A tryptophan on one of the target's helices is the landmark of this binding site, its broad ring lying near an isoleucine and a pair of glycines. The target is an SRPBCC domain-containing protein from Actinomycetes, and the site also takes in nearby loops and charged side chains.

Target sequence: MTDDPRAIRLDEFVPYPPDRVWRAFVEPRLVTKWLGPEDFQPVVGHRFTIVTQAVPTTKFDGVIHCRVLAIEPERMLRISWDDHGPSGARCTATWRLVAEGHGTRLFFDHEGFDPDDELQQRARRIMGGGWRSWLFSRLETVLAGDTAGQDATGEGLPYRPR

Starting minibinder, 83 residues long: GPTRDEVFAFFFTLHLLLALGDPEDLAAFFDHLGIDPAALVEAAATRPEEELSAPEQGYRSLDRNYATEREREVMERFVASRQ

Computed backbone of the complex, before any changes:
Amino acid sequence: MTDDPRAIRLDEFVPYPPDRVWRAFVEPRLVTKWLGPEDFQPVVGHRFTIVTQAVPTTKFDGVIHCRVLAIEPERMLRISWDDHGPSGARCTATWRLVAEGHGTRLFFDHEGFDPDDELQQRARRIMGGGWRSWLFSRLETVLAGDTAGQDATGEGLPYRPR
Amino acid sequence: GPTRDEVFAFFFTLHLLLALGDPEDLAAFFDHLGIDPAALVEAAATRPEEELSAPEQGYRSLDRNYATEREREVMERFVASRQ
Repeated sequence: MTDDPRAIRLDEFVPYPPDRVWRAFVEPRLVTKWLGPEDFQPVVGHRFTIVTQAVPTTKFDGVIHCRVLAIEPERMLRISWDDHGPSGARCTATWRLVAEGHGTRLFFDHEGFDPDDELQQRARRIMGGGWRSWLFSRLETVLAGDTAGQDATGEGLPYRPR
Repeated sequence: GPTRDEVFAFFFTLHLLLALGDPEDLAAFFDHLGIDPAALVEAAATRPEEELSAPEQGYRSLDRNYATEREREVMERFVASRQ
């Protein structure tokens, strides 16, 4: 993996066809299960938030501010991914689906980190360290048809990575 | 009891910090929240679900369902470094 200080770039094979994978990006209930927002709508211009915890070493307050920037049905979702703190990165997150055999190659690009901002570079390393393990295992769990109503402790995402 | 949002927020953030494994990030995170990581691990391992706080529920879910072996080792080393 080439280390680009402006971005996180990942790809992985998902063993479901693109139309099935796409449901996880446009059905609000499924988006909530793997990504976390409770107010997502698949409408260009729609704003939503992902509520997490503060990360003091990056001065992140725990809230990711998002807006749907582009939707290409069964092919691509792009959203903004902004930390509104004083040194917060203003990024885009893009998921692209490409058919591969009987499944999907899922590309993920998280772009917009300032290579000269130490807090943004630390945020990039934190996010990059987790996206592959976290994103793809949660996504696969949701797509496997994990039963609804199993969310007593976040159990809507029960699958162990790898 | 704890809300889904509180549980998810703790789980989401701790998982990312463990995946990178930088002890400075972990120390700052736990200090900011006022949470003793050894006490968190003990509670998540031994107490009934209805007695757990949101961080404790988040950690139990992370440990049982999502963390890799490397990420668990990061947490163990971090806890040990704080004692």

The binder's first helix reaches from target Trp134 to the loop around target Gln53, while its second helix meets target Pro56, Thr57 and Arg122. All structures and binding outcomes here are computational estimates, and none has been measured. Replacements are always in the binder, and each variant is compared with the parent sequence, the best design up to that point.

## Charges at positions 9 and 17

Q: What does p.Ala9Arg + p.Leu17Glu do to the interface?

A: Predicted binding is greatly reduced. In the parent sequence, Ala9 rests against target Thr52 and Gln53, and Leu17 against target Ile126. The variant cannot be placed reliably, so its contacts are unknown. Burying either charge could be costly, but their effects cannot be separated.

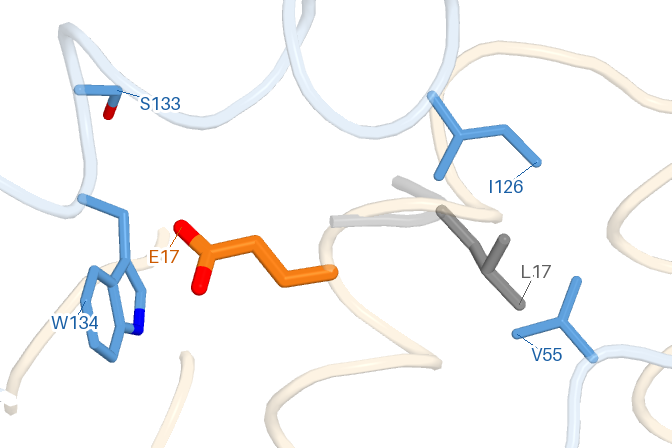
The p.Leu17Glu replacement laid onto the parent's pose near target Val55, Ile126, Ser133 and Trp134, with the old side chain gray, the new one orange and target residues blue. The close-ups each come from a single predicted structure, whose polar contacts are dashed; the text goes by what most predictions agree on, which may be fewer bonds.

## Tyrosine at position 6

Q: How does p.Glu6Tyr fare in the first helix?

A: It sharply reduces predicted binding. Glu6 only grazes target Gln53, and the tyrosine finds no lasting partner. The binder also shifts on the target, which may matter, but the local contacts do not explain so large a loss.

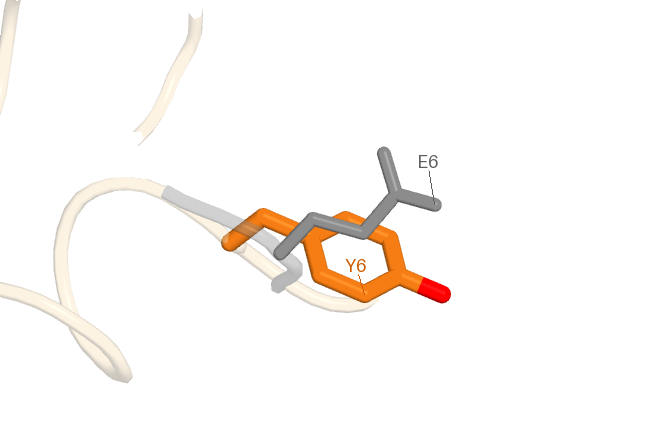
The p.Glu6Tyr replacement, with no target residue close enough to draw.

## Alanine at position 20

Q: What happens with p.Leu20Ala, at the end of the first helix?

A: Predicted binding is greatly improved. Leucine touches target Arg125 and Ile126, whereas alanine keeps only Ile126. The binder settles differently, bringing its Phe8 to target Leu35, its Ala19 to target Gly129 and its Leu33 to target Gln53. The larger side chain may have been holding it away from a better fit. This variant becomes the parent sequence.

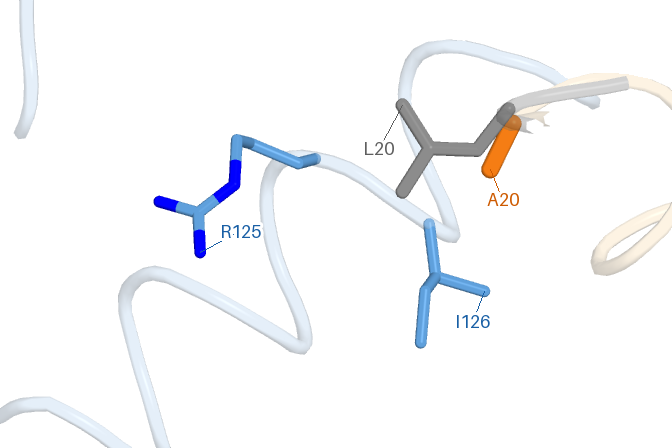
The p.Leu20Ala replacement beside target Arg125 and Ile126.

## Methionine at position 67

Q: Does p.Ala67Met, in a binder loop, make a difference?

A: Yes, predicted binding is reduced. Neither alanine nor the longer, flexible methionine holds a steady contact with the target, so the contacts leave this result unexplained. Ala67 stays.

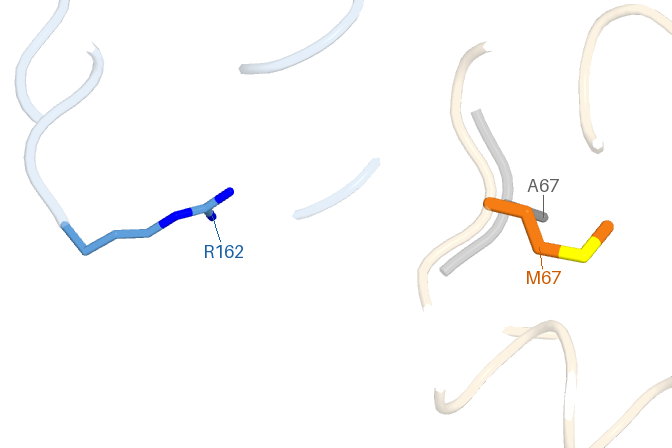
The p.Ala67Met replacement with target Arg162.

## Charges at positions 5 and 11

Q: How does the first helix respond to p.Asp5Arg + p.Phe11Glu?

A: The pair improves predicted binding. Asp5 puts a negative charge near target Glu38, while arginine forms a salt bridge there and also reaches target Val51. At binder position 11, a ring contact with target Trp134 gives way to a salt bridge with target Arg138. Better charge matching is the likely reason, though neither replacement is tested alone. Both join the parent sequence.

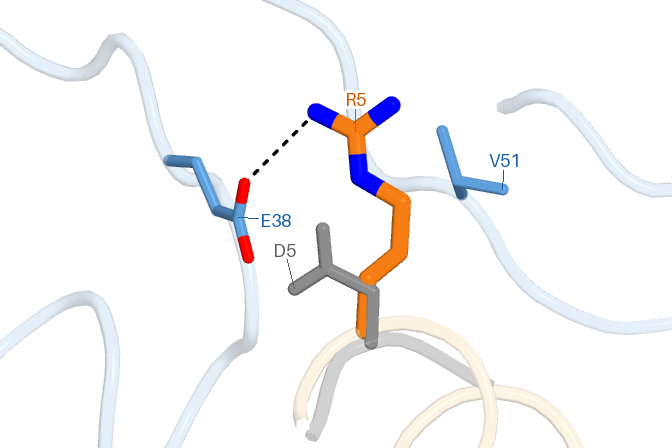
The p.Asp5Arg replacement beside target Glu38 and Val51.

## Positions 49 and 66

Q: What comes of p.Glu49Arg + p.Tyr66Trp?

A: Predicted binding is essentially unchanged. Binder position 49, in a loop, has no regular partner with either charge. In the fourth helix, tryptophan keeps tyrosine's contact with target Arg138 and extends to target Ser137 and Thr141, while binder Leu16 gains target Trp134. The extra contact brings no clear advantage, and the pair is not kept.

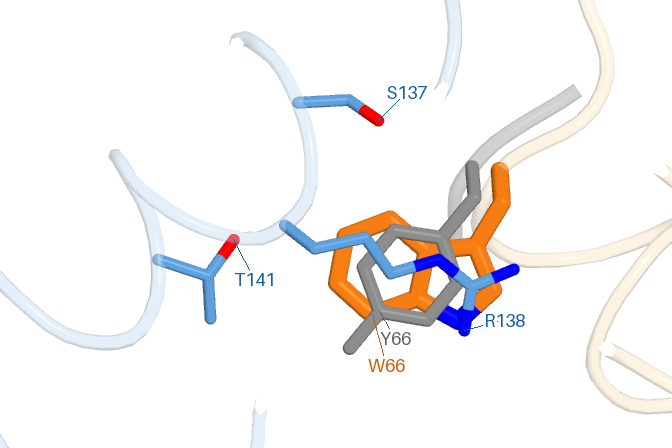
The p.Tyr66Trp replacement with target Ser137, Arg138 and Thr141.

## Histidine at position 66

Q: What about a smaller ring, with p.Tyr66His?

A: This leaves predicted binding about the same. Histidine still lies against target Arg138 and adds a hydrogen bond to target Ser137. The position appears to accept rings of different size and polarity, and Tyr66 remains.

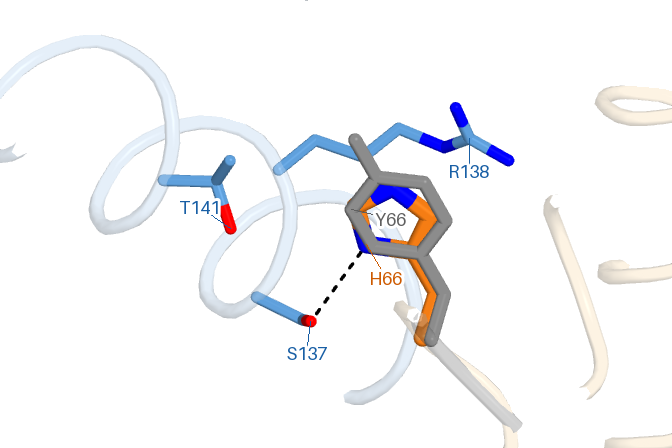
The p.Tyr66His replacement with target Ser137, Arg138 and Thr141.

## Positions 11 and 28

Q: How do the larger side chains of p.Glu11Trp + p.Ala28Leu perform?

A: They reduce predicted binding. Tryptophan touches target Arg138 and hydrogen-bonds to target Glu155, but gives up the salt bridge that Glu11 makes. In the second helix, leucine keeps alanine's contact with target Pro56 and adds target Thr57. The lost charge pair may outweigh these gains, although the leucine could also be responsible.

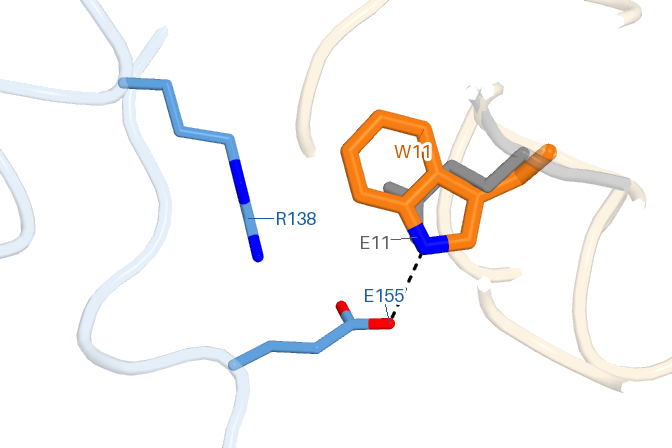
The p.Glu11Trp replacement beside target Arg138 and Glu155.

## Positions 6 and 9

Q: What is the effect of p.Glu6Tyr + p.Ala9Ile?

A: Predicted binding is strongly reduced. Tyrosine now leans on target Gln53, which Glu6 only brushes. Isoleucine spreads across target Val51, Thr52 and Gln53, where Ala9 meets just Thr52. Crowding of this loop is possible, but p.Glu6Tyr alone causes a large loss in the starting design, so the isoleucine need not be at fault.

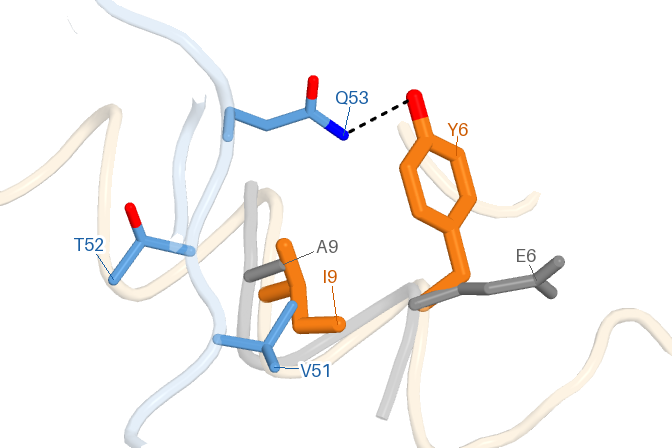
The p.Glu6Tyr + p.Ala9Ile replacements with target Val51, Thr52 and Gln53.

## Positions 4 and 33

Q: Where does p.Arg4Met + p.Leu33Phe leave the design?

A: Predicted binding stays roughly level. Methionine reaches target Arg160, whereas Arg4 has no stable partner. In the second helix, phenylalanine takes over leucine's contact with target Gln53, suggesting that either nonpolar side chain can serve there. Neither replacement is carried forward.

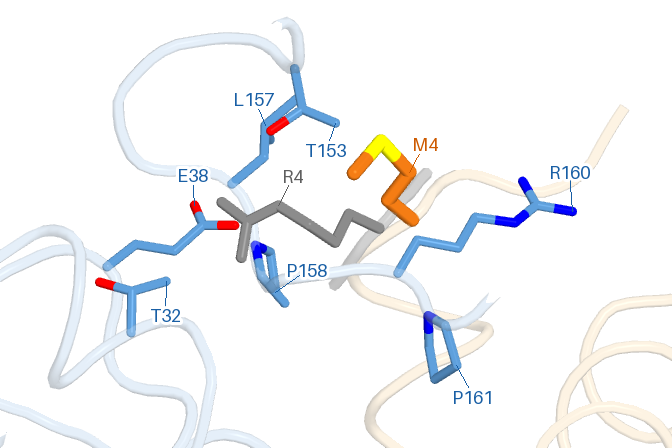
The p.Arg4Met replacement among target residues including Thr32, Glu38 and Arg160.

## Positions 16 and 17

Q: What follows from p.Leu16Gln + p.Leu17Phe in the first helix?

A: Predicted binding is reduced by a wide margin. Leu16 sits against target Met127 and Gly130, and glutamine retains only Gly130. At binder position 17, phenylalanine keeps target Ile126 and adds target Val55. A polar amide may suit this nonpolar patch poorly, the rigid ring may fit less well than leucine, or both.

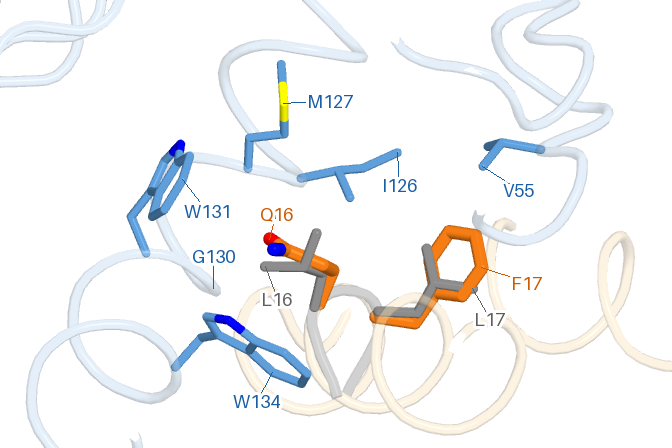
The p.Leu16Gln + p.Leu17Phe replacements among target residues including Val55, Ile126, Met127 and Gly130.

## Tyrosine at position 4

Q: How does p.Arg4Tyr compare with the parent sequence?

A: Predicted binding is much the same. Tyrosine hydrogen-bonds to the backbone of target Thr32, where arginine makes no lasting contact. Together with the methionine variant, this suggests that the position is peripheral. Arg4 is retained.

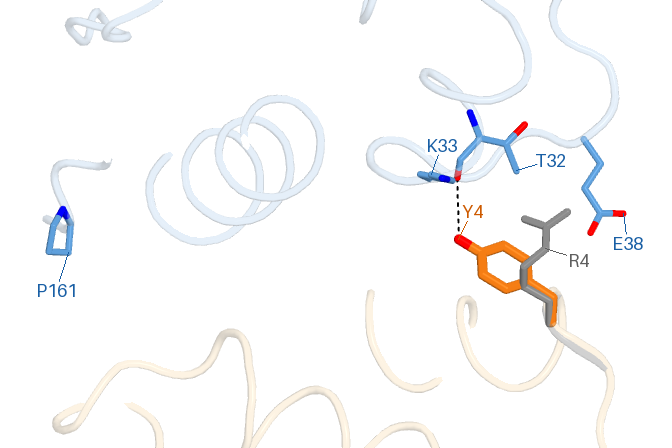
The p.Arg4Tyr replacement with target Thr32, Lys33, Glu38 and Pro161.

## Positions 8 and 15

Q: What does p.Phe8Lys + p.His15Trp bring?

A: It reduces predicted binding. Phe8 nestles against target Leu35, Gly36 and Trp134, while lysine loses these contacts and puts a positive charge near target Arg138. At binder position 15, tryptophan covers more of the target helix but lacks histidine's hydrogen bond to target Ser133. Lost packing and charge repulsion make the lysine a plausible cause, though it is not tested separately.

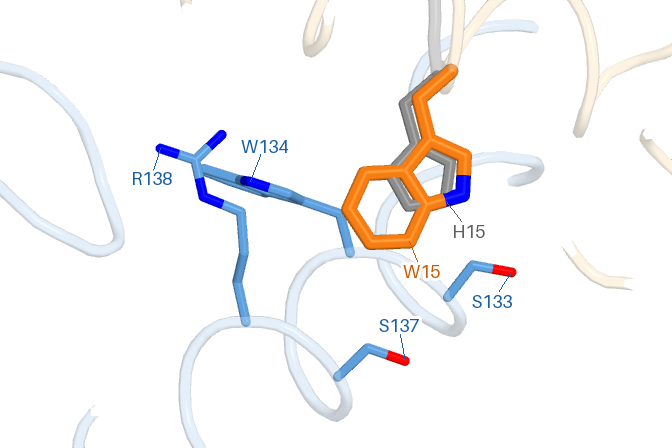
The p.His15Trp replacement with target Ser133, Trp134, Ser137 and Arg138.

## Asparagine at position 19

Q: What happens when p.Ala19Asn adds an amide to the first helix?

A: Predicted binding is effectively unchanged. Alanine touches target Gly129, whereas asparagine meets target Gly130 and hydrogen-bonds to its backbone. Meanwhile binder Leu16 loses target Met127, so gain and loss may cancel. The parent sequence keeps Ala19.

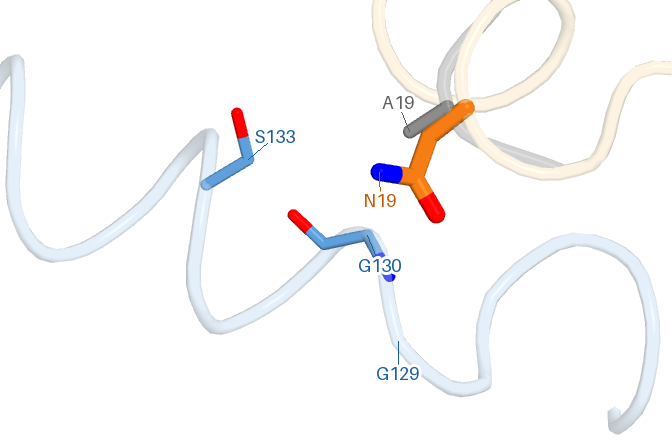
The p.Ala19Asn replacement beside target Gly129, Gly130 and Ser133.

## Positions 5 and 33

Q: How does p.Arg5His + p.Leu33Tyr turn out?

A: There is no clear change in predicted binding. Histidine trades arginine's salt bridge with target Glu38 for a hydrogen bond and still touches target Val51. Tyrosine keeps leucine's contact with target Gln53, adding hydrogen bonds to it and to the backbone of target Ala54. The salt bridge may be dispensable, or the tyrosine may compensate. The pair is not adopted.

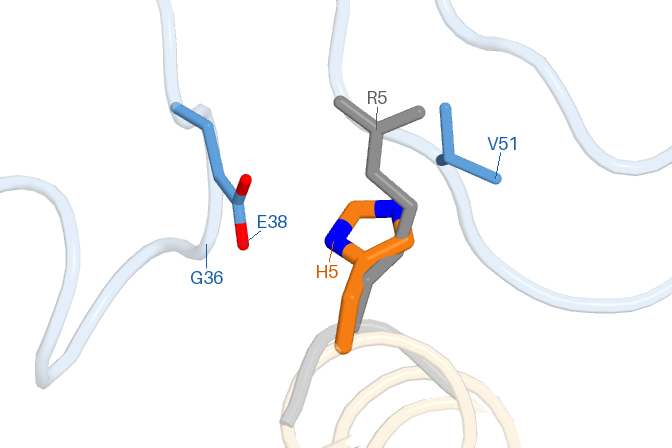
The p.Arg5His replacement with target Gly36, Glu38 and Val51.

## Tyrosine at position 17

Q: What does p.Leu17Tyr do on its own?

A: Predicted binding is greatly reduced. Tyrosine keeps leucine's contact with target Ile126 and reaches target Val55, but nearby interactions suffer. Binder Asp22 loses its salt bridge to target Arg122, binder Asp25 loses its hydrogen bond to target Thr57, and binder Ala28 slips from target Pro56 to Thr57. The ring seems to disturb the seating of the binder's adjoining loop and second helix.

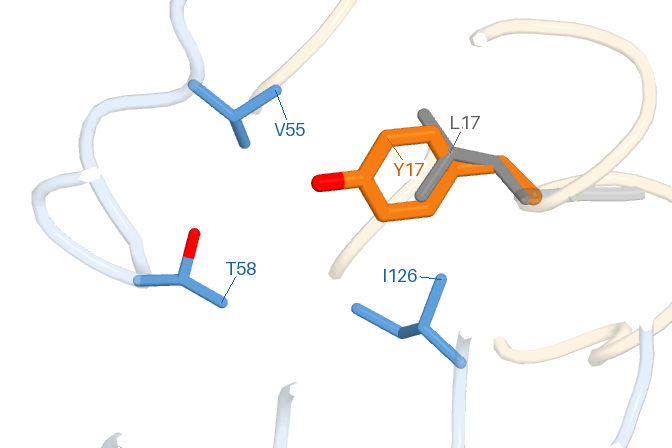
The p.Leu17Tyr replacement beside target Val55, Thr58 and Ile126.

## Leucine at position 15

Q: How does the nonpolar replacement p.His15Leu fare?

A: It leaves predicted binding about where it was. Leucine preserves the contact with target Trp134 but cannot hydrogen-bond to target Ser133, which suggests that this bond is not essential. His15 stays.

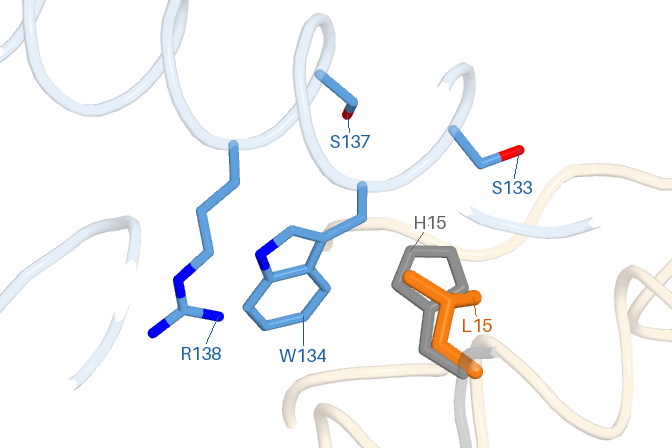
The p.His15Leu replacement with target Ser133, Trp134, Ser137 and Arg138.

## What the target asks of a binder

The best design overall carries p.Asp5Arg + p.Phe11Glu + p.Leu20Ala, and its predicted binding is greatly improved over the start, with a confidently modelled interface.

Final sequence: GPTRREVFAFEFTLHLLLAAGDPEDLAAFFDHLGIDPAALVEAAATRPEEELSAPEQGYRSLDRNYATEREREVMERFVASRQ

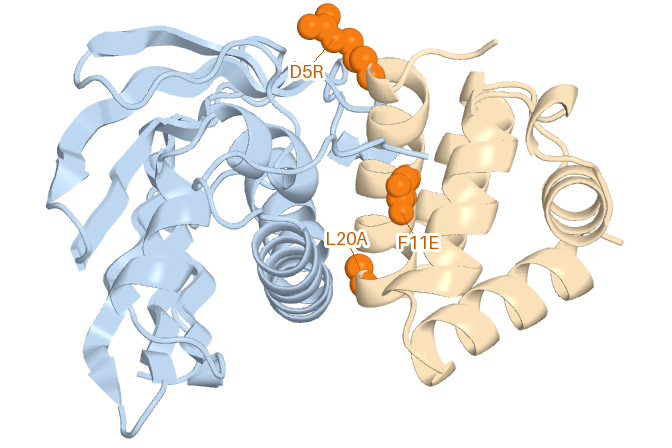
The final complex, with the target pale blue, the binder pale orange and side chains that differ from the start as orange spheres.

The predictions favor a first helix with a closely fitting nonpolar face. Binder Phe8 and Phe12 meet target Trp134, binder Leu16 covers target Met127 and Gly130, and binder Leu17 and Ala20 meet target Ile126. The clearest lessons concern size: alanine is preferred to leucine at position 20, and leucine to tyrosine at position 17. Binder Thr13 hydrogen-bonds to the backbone of target Gln53, although neither it nor Phe12 is varied.

Around that face, the models favor complementary charges, with binder Arg5 and Glu11, supported as a pair, opposite target Glu38 and Arg138. The binder's acidic Asp22, Glu24 and Asp25 engage target Arg122. Binder positions 4, 15, 19, 33 and 66 appear more tolerant, and added contacts there bring no clear predicted gain.

The predictions argue against tyrosine at binder position 6 or 17 and methionine at 67. Paired replacements also suggest caution with bulk at 9 or 28, lysine at 8, tryptophan at 11 or 15, glutamine at 16, and glutamate or phenylalanine at 17. Overall, they favor side chains that let the helices sit comfortably and match nearby charges over those that simply touch more of the target.